# Side-chain replacements in a minibinder against a glutaredoxin domain-containing protein

The target is a glutaredoxin domain-containing protein from Betaproteobacteria, and the sequence used here may be one domain of it.

Target sequence: MARVIMLLMIAGALQFAWKHYGTSRSNTEYSSTKMSQLASAVKPGEVTMYSTTECFYCVEAKSWLNQNGFAFTECNMTIDPRCQQEFNAYGAIGTPFLIVRGHQMKEGFSTDEFLQALSS

The starting design is a 92-residue minibinder: EKYNFKFSKKNRKKGYFFNFKYFQILRKYIEEEGLLPEFKKLSKEERALFFTAASHNAEEEGMSEEELLELARDVLRDRKLLRRMIREFERQ

Structure prediction before any mutation:
Amino acid sequence: MARVIMLLMIAGALQFAWKHYGTSRSNTEYSSTKMSQLASAVKPGEVTMYSTTECFYCVEAKSWLNQNGFAFTECNMTIDPRCQQEFNAYGAIGTPFLIVRGHQMKEGFSTDEFLQALSS
Amino acid sequence: EKYNFKFSKKNRKKGYFFNFKYFQILRKYIEEEGLLPEFKKLSKEERALFFTAASHNAEEEGMSEEELLELARDVLRDRKLLRRMIREFERQ
């Protein structure tokens, strides 16, 4: 029991540190050259963001992606009912919801999680 | 105070994610009930901040649909309240 609780707390702490630290550390961990290489390697259809027009976190995520040259497809549920159908079919419950080379970012946008999914 | 606007730092730092049902309730209200003049005067960024902050406040407080709609009406009719909600949301 203590080992399972400790492993869950360690996993949670690592995920929190990875996401929190990734926002401030992603520019430090990845040189502009490495970021450009990752961005240039993105193929059509590899990055999708399910969003809404009124989602502030979606605005922030798009700003970061655009600033760093990452191509993505936006499926805006405010505009296109098919996007809401796809979002629901994934079992997603919040935005932004990104799929990065098949990896589903179900807990919001994290630059660390995004870059790791591209680097895998 | 009627509204306290506490926002979890975890949600803000996760860069985030909010329960889409609150957003759907608010969007439907604004579109179907007619937009209040004050909402129409908001910038695109202010509208996004309003939807996101109101949804997170509703989640933090466990609001019913009716309570969320009352919050939305109150906030859209009171610029000082709107600014306070946005300020508290952005501060975290």

The site consists mostly of loops. On one side, the target's T52, T53, acidic E54 and C55 lead into a helix carrying F56, Y57 and E60. Further target loops supply M77 and T78, the stretch from I93 to P96, and the stretch from K106 to S110, while Q84, F87 and D112 sit in helices.

All structures, contacts and effects described here come from computation, and none has been measured in an experiment. Each design makes one replacement in the binder and is compared with the running best, which at first is the starting design.

1. F23Y, in helix 1, is predicted to bind much more tightly. The phenylalanine rests against the target's T52 and E54, and tyrosine keeps both contacts while adding hydrogen bonds to the target's E54 and T78. The hydroxyl probably suits a ring surrounded by polar groups. Elsewhere, binder F39 now meets target E54, and binder A48 meets target C55. This design becomes the running best.

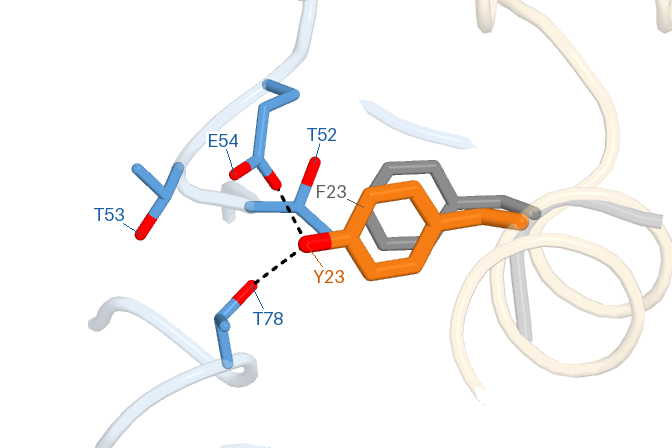
F23Y is shown near target T52, T53, E54 and T78, with the old side chain gray, the new one orange and the target's residues blue. Only one of the repeated predictions is pictured each time, with dashes for its possible hydrogen bonds; only those that persist from model to model count as bonds in the text.

2. F20Y, also in helix 1, leaves predicted affinity about the same. Either ring lies against the target's T52, M77, Q84 and F87, with a hydrogen bond between its backbone and that of target I93. The hydroxyl adds a bond to target Q84, which may only repay the cost of removing it from water. F20 stays.

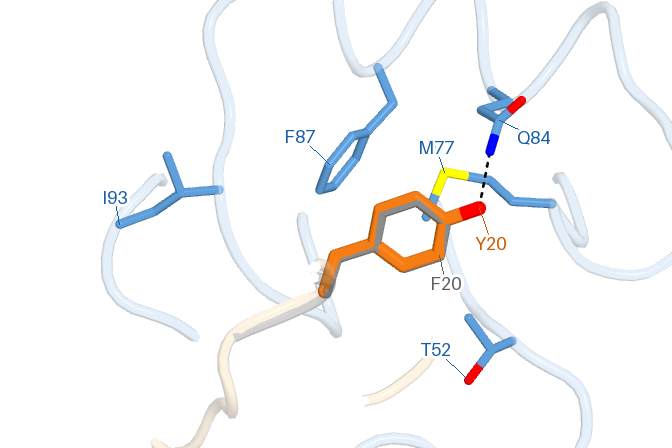
F20Y is shown among target T52, M77, Q84, F87 and I93.

3. With N19W, in a binder loop, predicted affinity is lower. Both side chains only graze the target's I93 and G94, so the large ring gains nothing. Meanwhile binder R27, A48 and F89 lose their packing against target T78, C55 and F56, respectively, suggesting that the replacement disturbs the wider fit. N19 is retained.

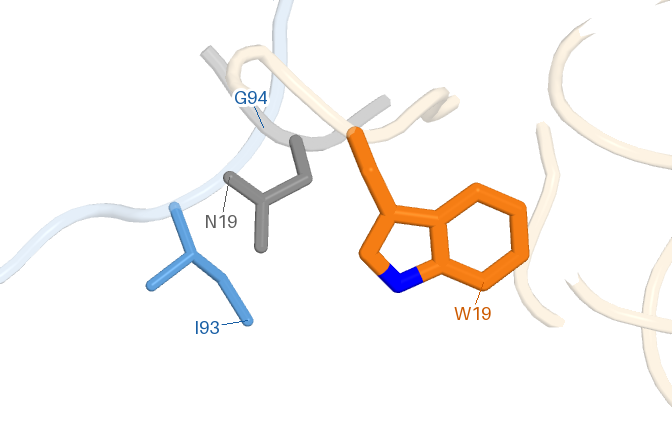
N19W is shown beside target I93 and G94.

4. Y23K, in helix 1, is predicted to bind much more weakly. It removes the ring that lies on target T52 and E54 and the hydroxyl that bonds to E54 and T78. The lysine design cannot be placed reliably on the target, so its contacts are unknown. A positive charge near E54 seems to be no substitute for an aromatic ring here, and Y23 stays.

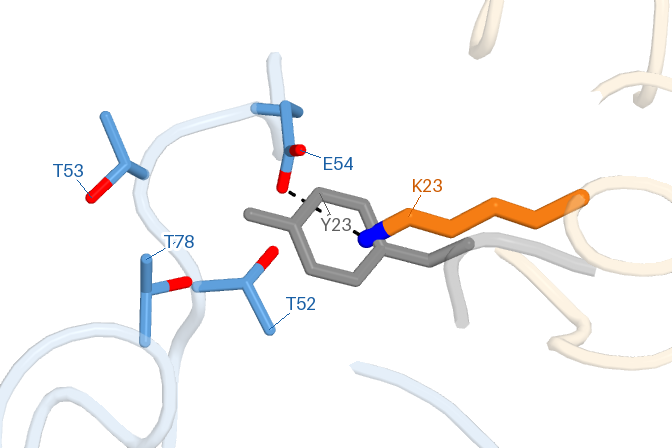
Y23K is shown with target T52, T53, E54 and T78.

5. R47N, in helix 3, lowers predicted affinity. Arginine and asparagine both make only marginal contact with target E54, so the contacts do not explain the result. One possibility is that arginine attracts this acidic residue from a distance. The running best is unchanged.

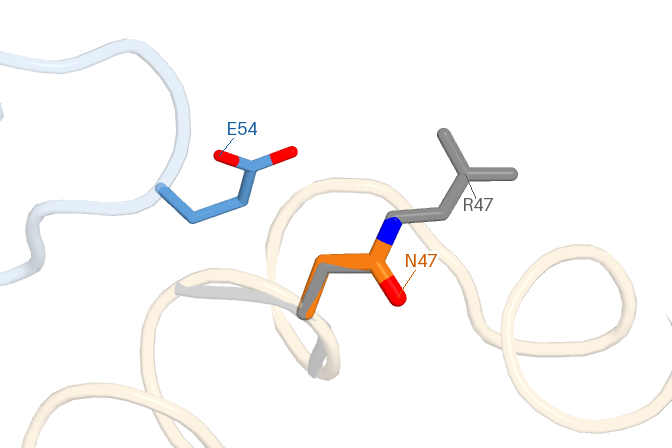
R47N is shown near target E54, with the old binder laid onto the new pose.

6. The loop replacement Y16L makes little difference to predicted affinity. Leucine leans on target Y57 as tyrosine does, and a backbone hydrogen bond to target F109 appears. An aliphatic side chain apparently serves about as well as a ring, and the running best keeps Y16.

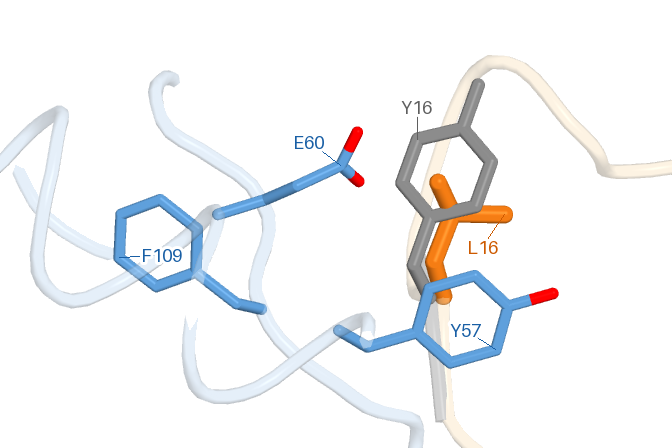
Y16L is shown with target Y57, E60 and F109.

7. T52E, in the binder's helix 3, gives much lower predicted affinity. Threonine hydrogen-bonds to the backbone of target F56 and fits against both F56 and Y57, whereas glutamate keeps only the Y57 contact. Binder F18 and A48 also lose target C55, and binder R27 loses target T78. A longer, charged side chain probably fits poorly against these rings, and the threonine is kept.

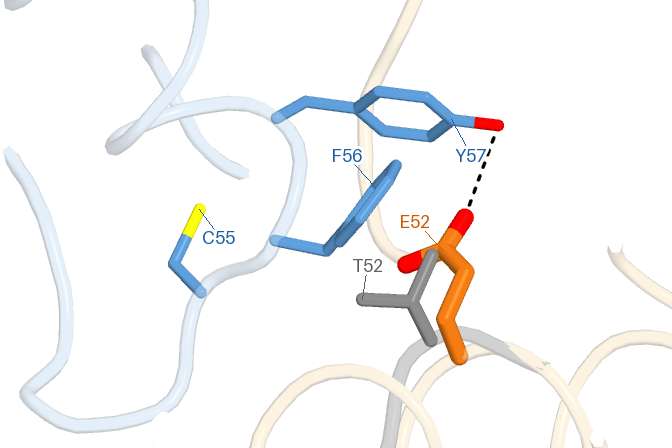
The binder's T52E is shown against target C55, F56 and Y57.

8. N19I, in the loop before helix 1, is predicted to bind much more weakly. Isoleucine, like asparagine, hardly reaches target I93 and G94, but the binder shifts on the target. Binder F18 gains contact with target E54, while binder F39 and A48 lose it, and A48 also leaves target C55. Since both hydrophobic replacements fare worse, asparagine may help shape this loop. It stays.

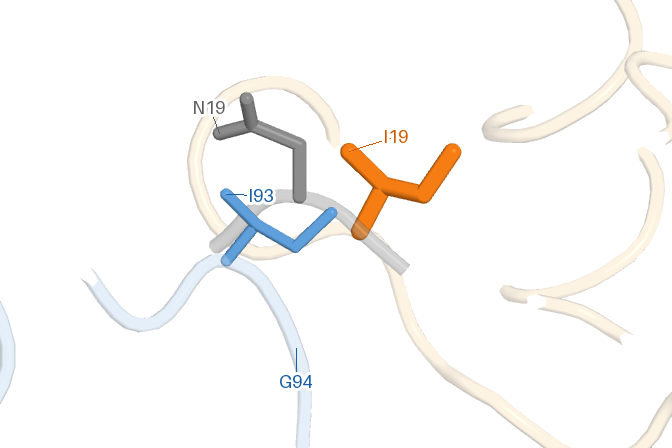
N19I is shown near target I93 and G94, with the old binder laid onto the new pose.

9. For R27V, in helix 1, predicted affinity is much lower. Arginine forms a salt bridge with target E54 and lies against target T78. No trustworthy arrangement of the complex emerges with valine, which has neither the charge nor the reach for that bridge. Its loss is the likely cause, and R27 remains.

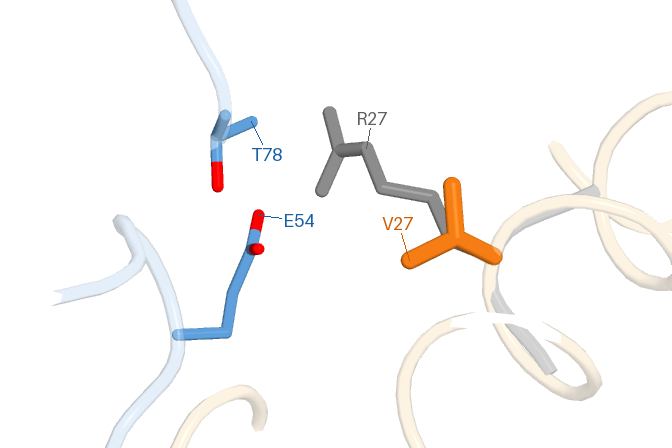
R27V is shown with target E54 and T78, with the variant laid onto the earlier design's pose.

10. R47H, in helix 3, is predicted to bind more weakly. Histidine skims target E54 just as arginine does, but binder F39 loses E54 and binder A48 loses target C55. Histidine is mostly uncharged at neutral pH, so this result and R47N both fit a preference for positive charge. R47 is kept.

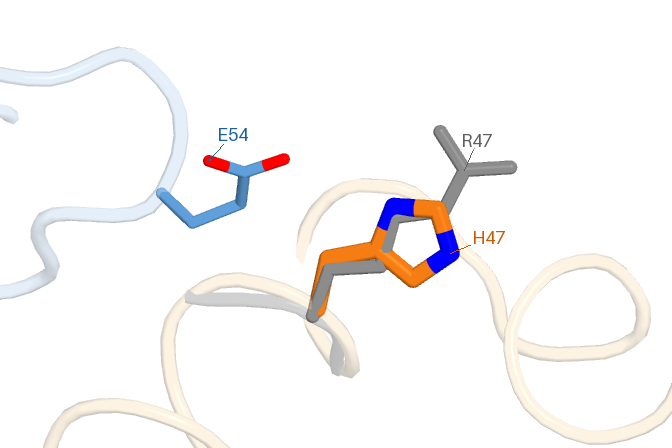
R47H is shown beside target E54.

11. F51D, in helix 3, sharply lowers predicted affinity. Phenylalanine presses against target E54, while the aspartate design yields no dependable model of the complex. Trading a large ring for a negative charge beside a glutamate plausibly costs packing and adds repulsion. F51 stays.

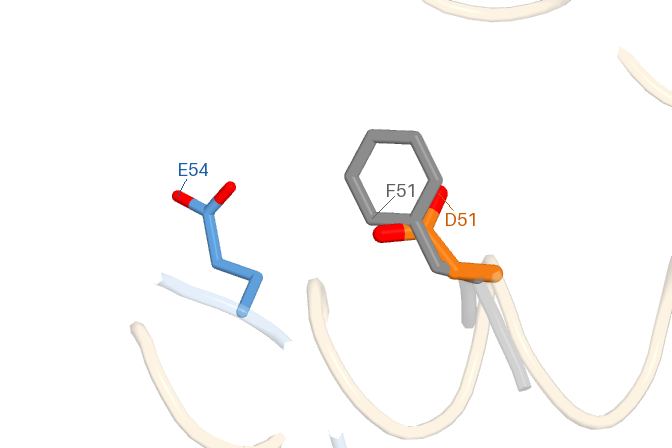
F51D is shown with target E54.

12. The loop replacement F18M is predicted to bind much more tightly. Phenylalanine touches target C55 and Y57, and its backbone bonds to that of target T95. Methionine gives up Y57 but keeps the other two. Nearby, binder K13 gains a backbone hydrogen bond to target S110, and binder K14 gains a salt bridge with target E107. The flexible side chain may let the whole loop settle more closely. This design, carrying Y23 and M18, becomes the running best.

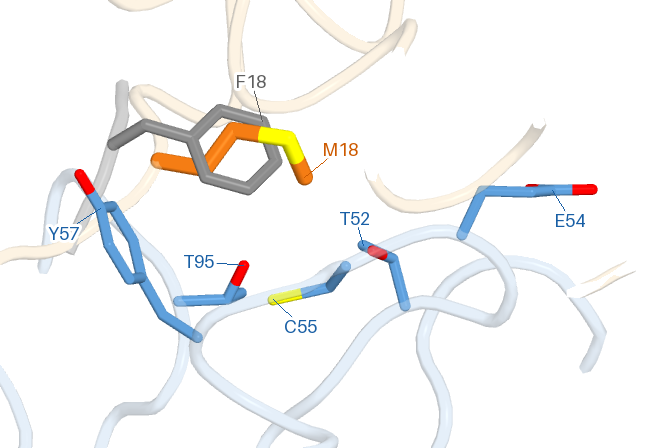
F18M is shown among target T52, E54, C55, Y57 and T95.

13. With K10R, also in a loop, predicted affinity is higher. Both residues form a salt bridge with target E60, but arginine also rests on target Y57, as its flat charged group is well suited to do. This appears to outweigh the loss of binder K14's bridge to target E107 and binder R27's contact with target T78. R10 joins the running best.

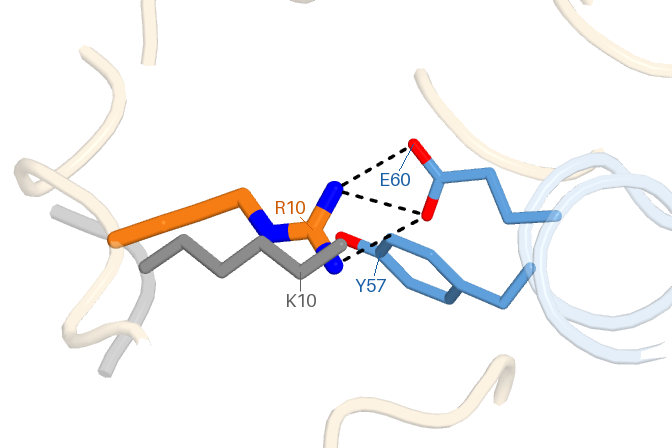
K10R is shown with target Y57 and E60.

14. G15L, in a binder loop, is predicted to bind more weakly. Glycine brushes the target from E107 to S110, whereas leucine finds no consistent contact. Binder R10 loses target Y57 and E60, and binder K13 loses its bond to target S110. The loop may need glycine's small size or backbone freedom, and G15 stays.

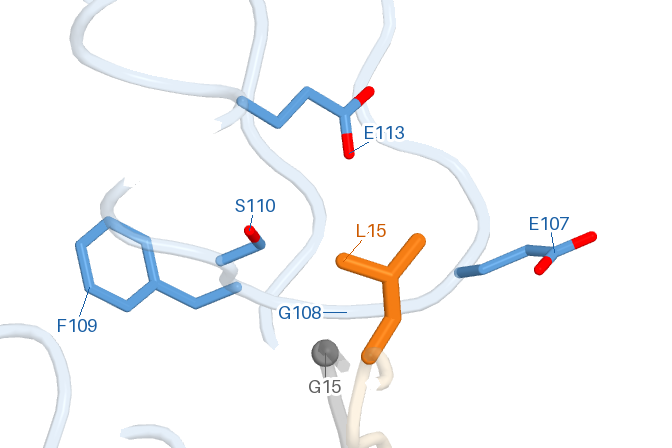
G15L is shown near target E107, G108, F109, S110 and E113.

15. A48R, in helix 3, leaves predicted affinity essentially unchanged. Arginine keeps alanine's contacts with target E54, C55 and F56 and extends to V59, while binder F39 loses E54. No salt bridge forms at this position, and the gain and loss may cancel. The running best retains A48.

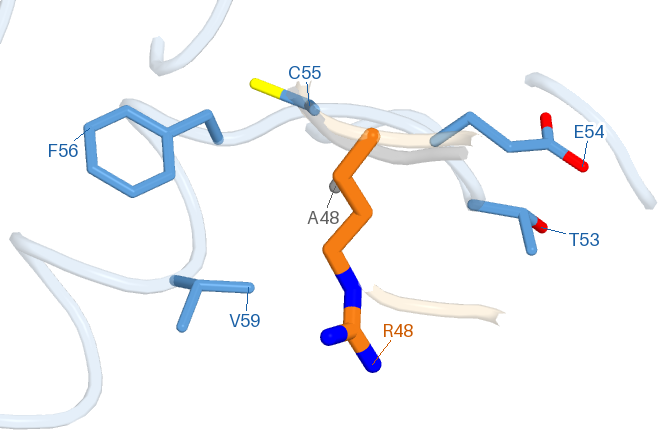
A48R is shown with target T53, E54, C55, F56 and V59.

16. The loop replacement F17R is predicted to bind about as tightly as the running best. Phenylalanine covers target I93, G94, T95, E107 and G108. Arginine drops T95 and G108 but forms a salt bridge with E107, and binder H56 gains a hydrogen bond to target Y57. The polar gains seem to offset the lost packing, and F17 is kept.

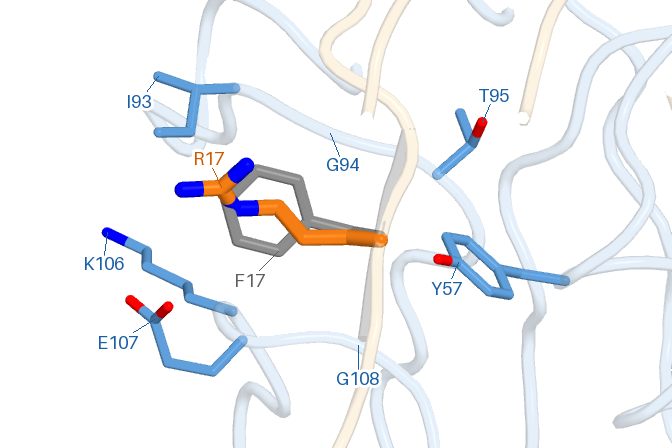
F17R is shown among target Y57, I93, G94, T95, K106, E107 and G108.

17. F51D, now made in a binder carrying M18 and R10, is again predicted to bind much more weakly. This time the model places aspartate's negative charge close to target E54, where the ring had packed. Binder Y23 and F39 stop packing against E54, and binder A48 loses target C55. This supports the inference of charge repulsion, and F51 remains.

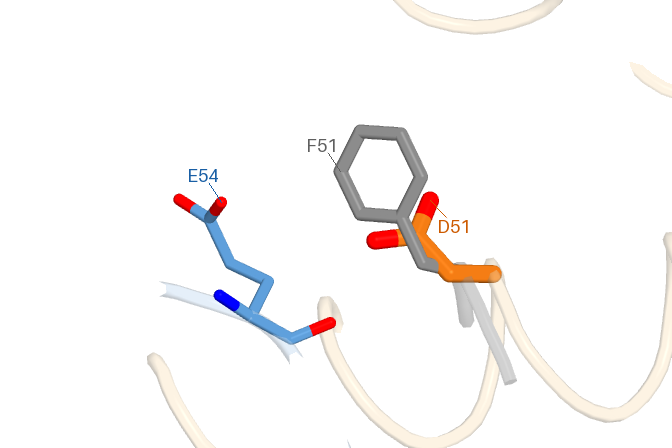
F51D is shown next to target E54.

18. With the loop replacement G15W, predicted affinity is lower. Where glycine lightly touches target E107 to S110, tryptophan settles against F109, and binder R27 regains target T78. However, binder R10 loses target Y57 and binder K13 loses its bond to target S110. Leucine brings both of these losses too, suggesting that bulk here displaces the loop. G15 is retained.

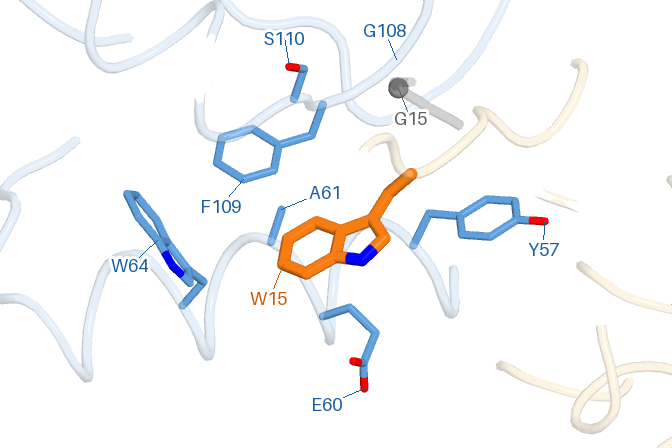
G15W is shown with target Y57, E60, A61, W64, G108, F109 and S110.

The best overall is design 13, which combines F23Y, F18M and K10R and is predicted to bind much more tightly than the starting design.

Final sequence: EKYNFKFSKRNRKKGYFMNFKYYQILRKYIEEEGLLPEFKKLSKEERALFFTAASHNAEEEGMSEEELLELARDVLRDRKLLRRMIREFERQ

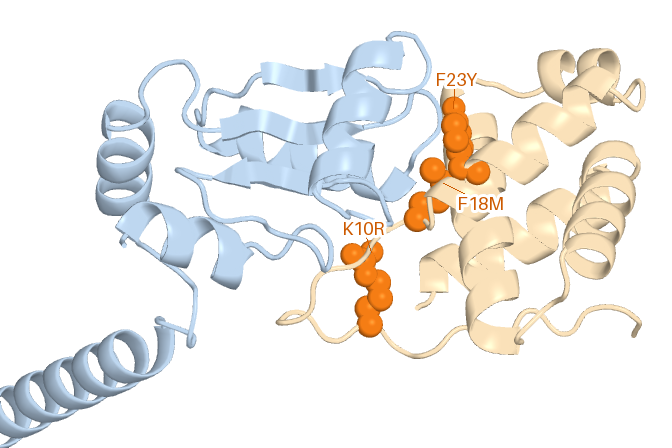
The whole final complex is shown with the target pale blue, the binder pale orange and the side chains from K10R, F18M and F23Y as orange spheres.

The predictions favor a binder that surrounds the target's E54 with rings, hydrogen-bond donors and positive charge. On the binder, that means tyrosine at 23, a salt-bridging arginine at 27, phenylalanine at 51 and arginine nearby at 47. Against the target's F56 and Y57, they favor a compact, hydrogen-bonding threonine at binder position 52, with binder L49 and F89 supplying hydrophobic contact. Along the binder's loop, they favor arginine at 10 to engage target Y57 and E60, flexible methionine at 18 against target C55, glycine at 15 and asparagine at 19.

Binder position 20 makes broad contact with either phenylalanine or tyrosine, and positions 16, 17 and 48 each tolerate the one alternative tried. The predictions argue against acidic residues at binder positions 51 and 52, large or branched hydrophobic residues at 15 and 19, lysine in place of the ring at 23, and removal of the positive charge at 27 or 47.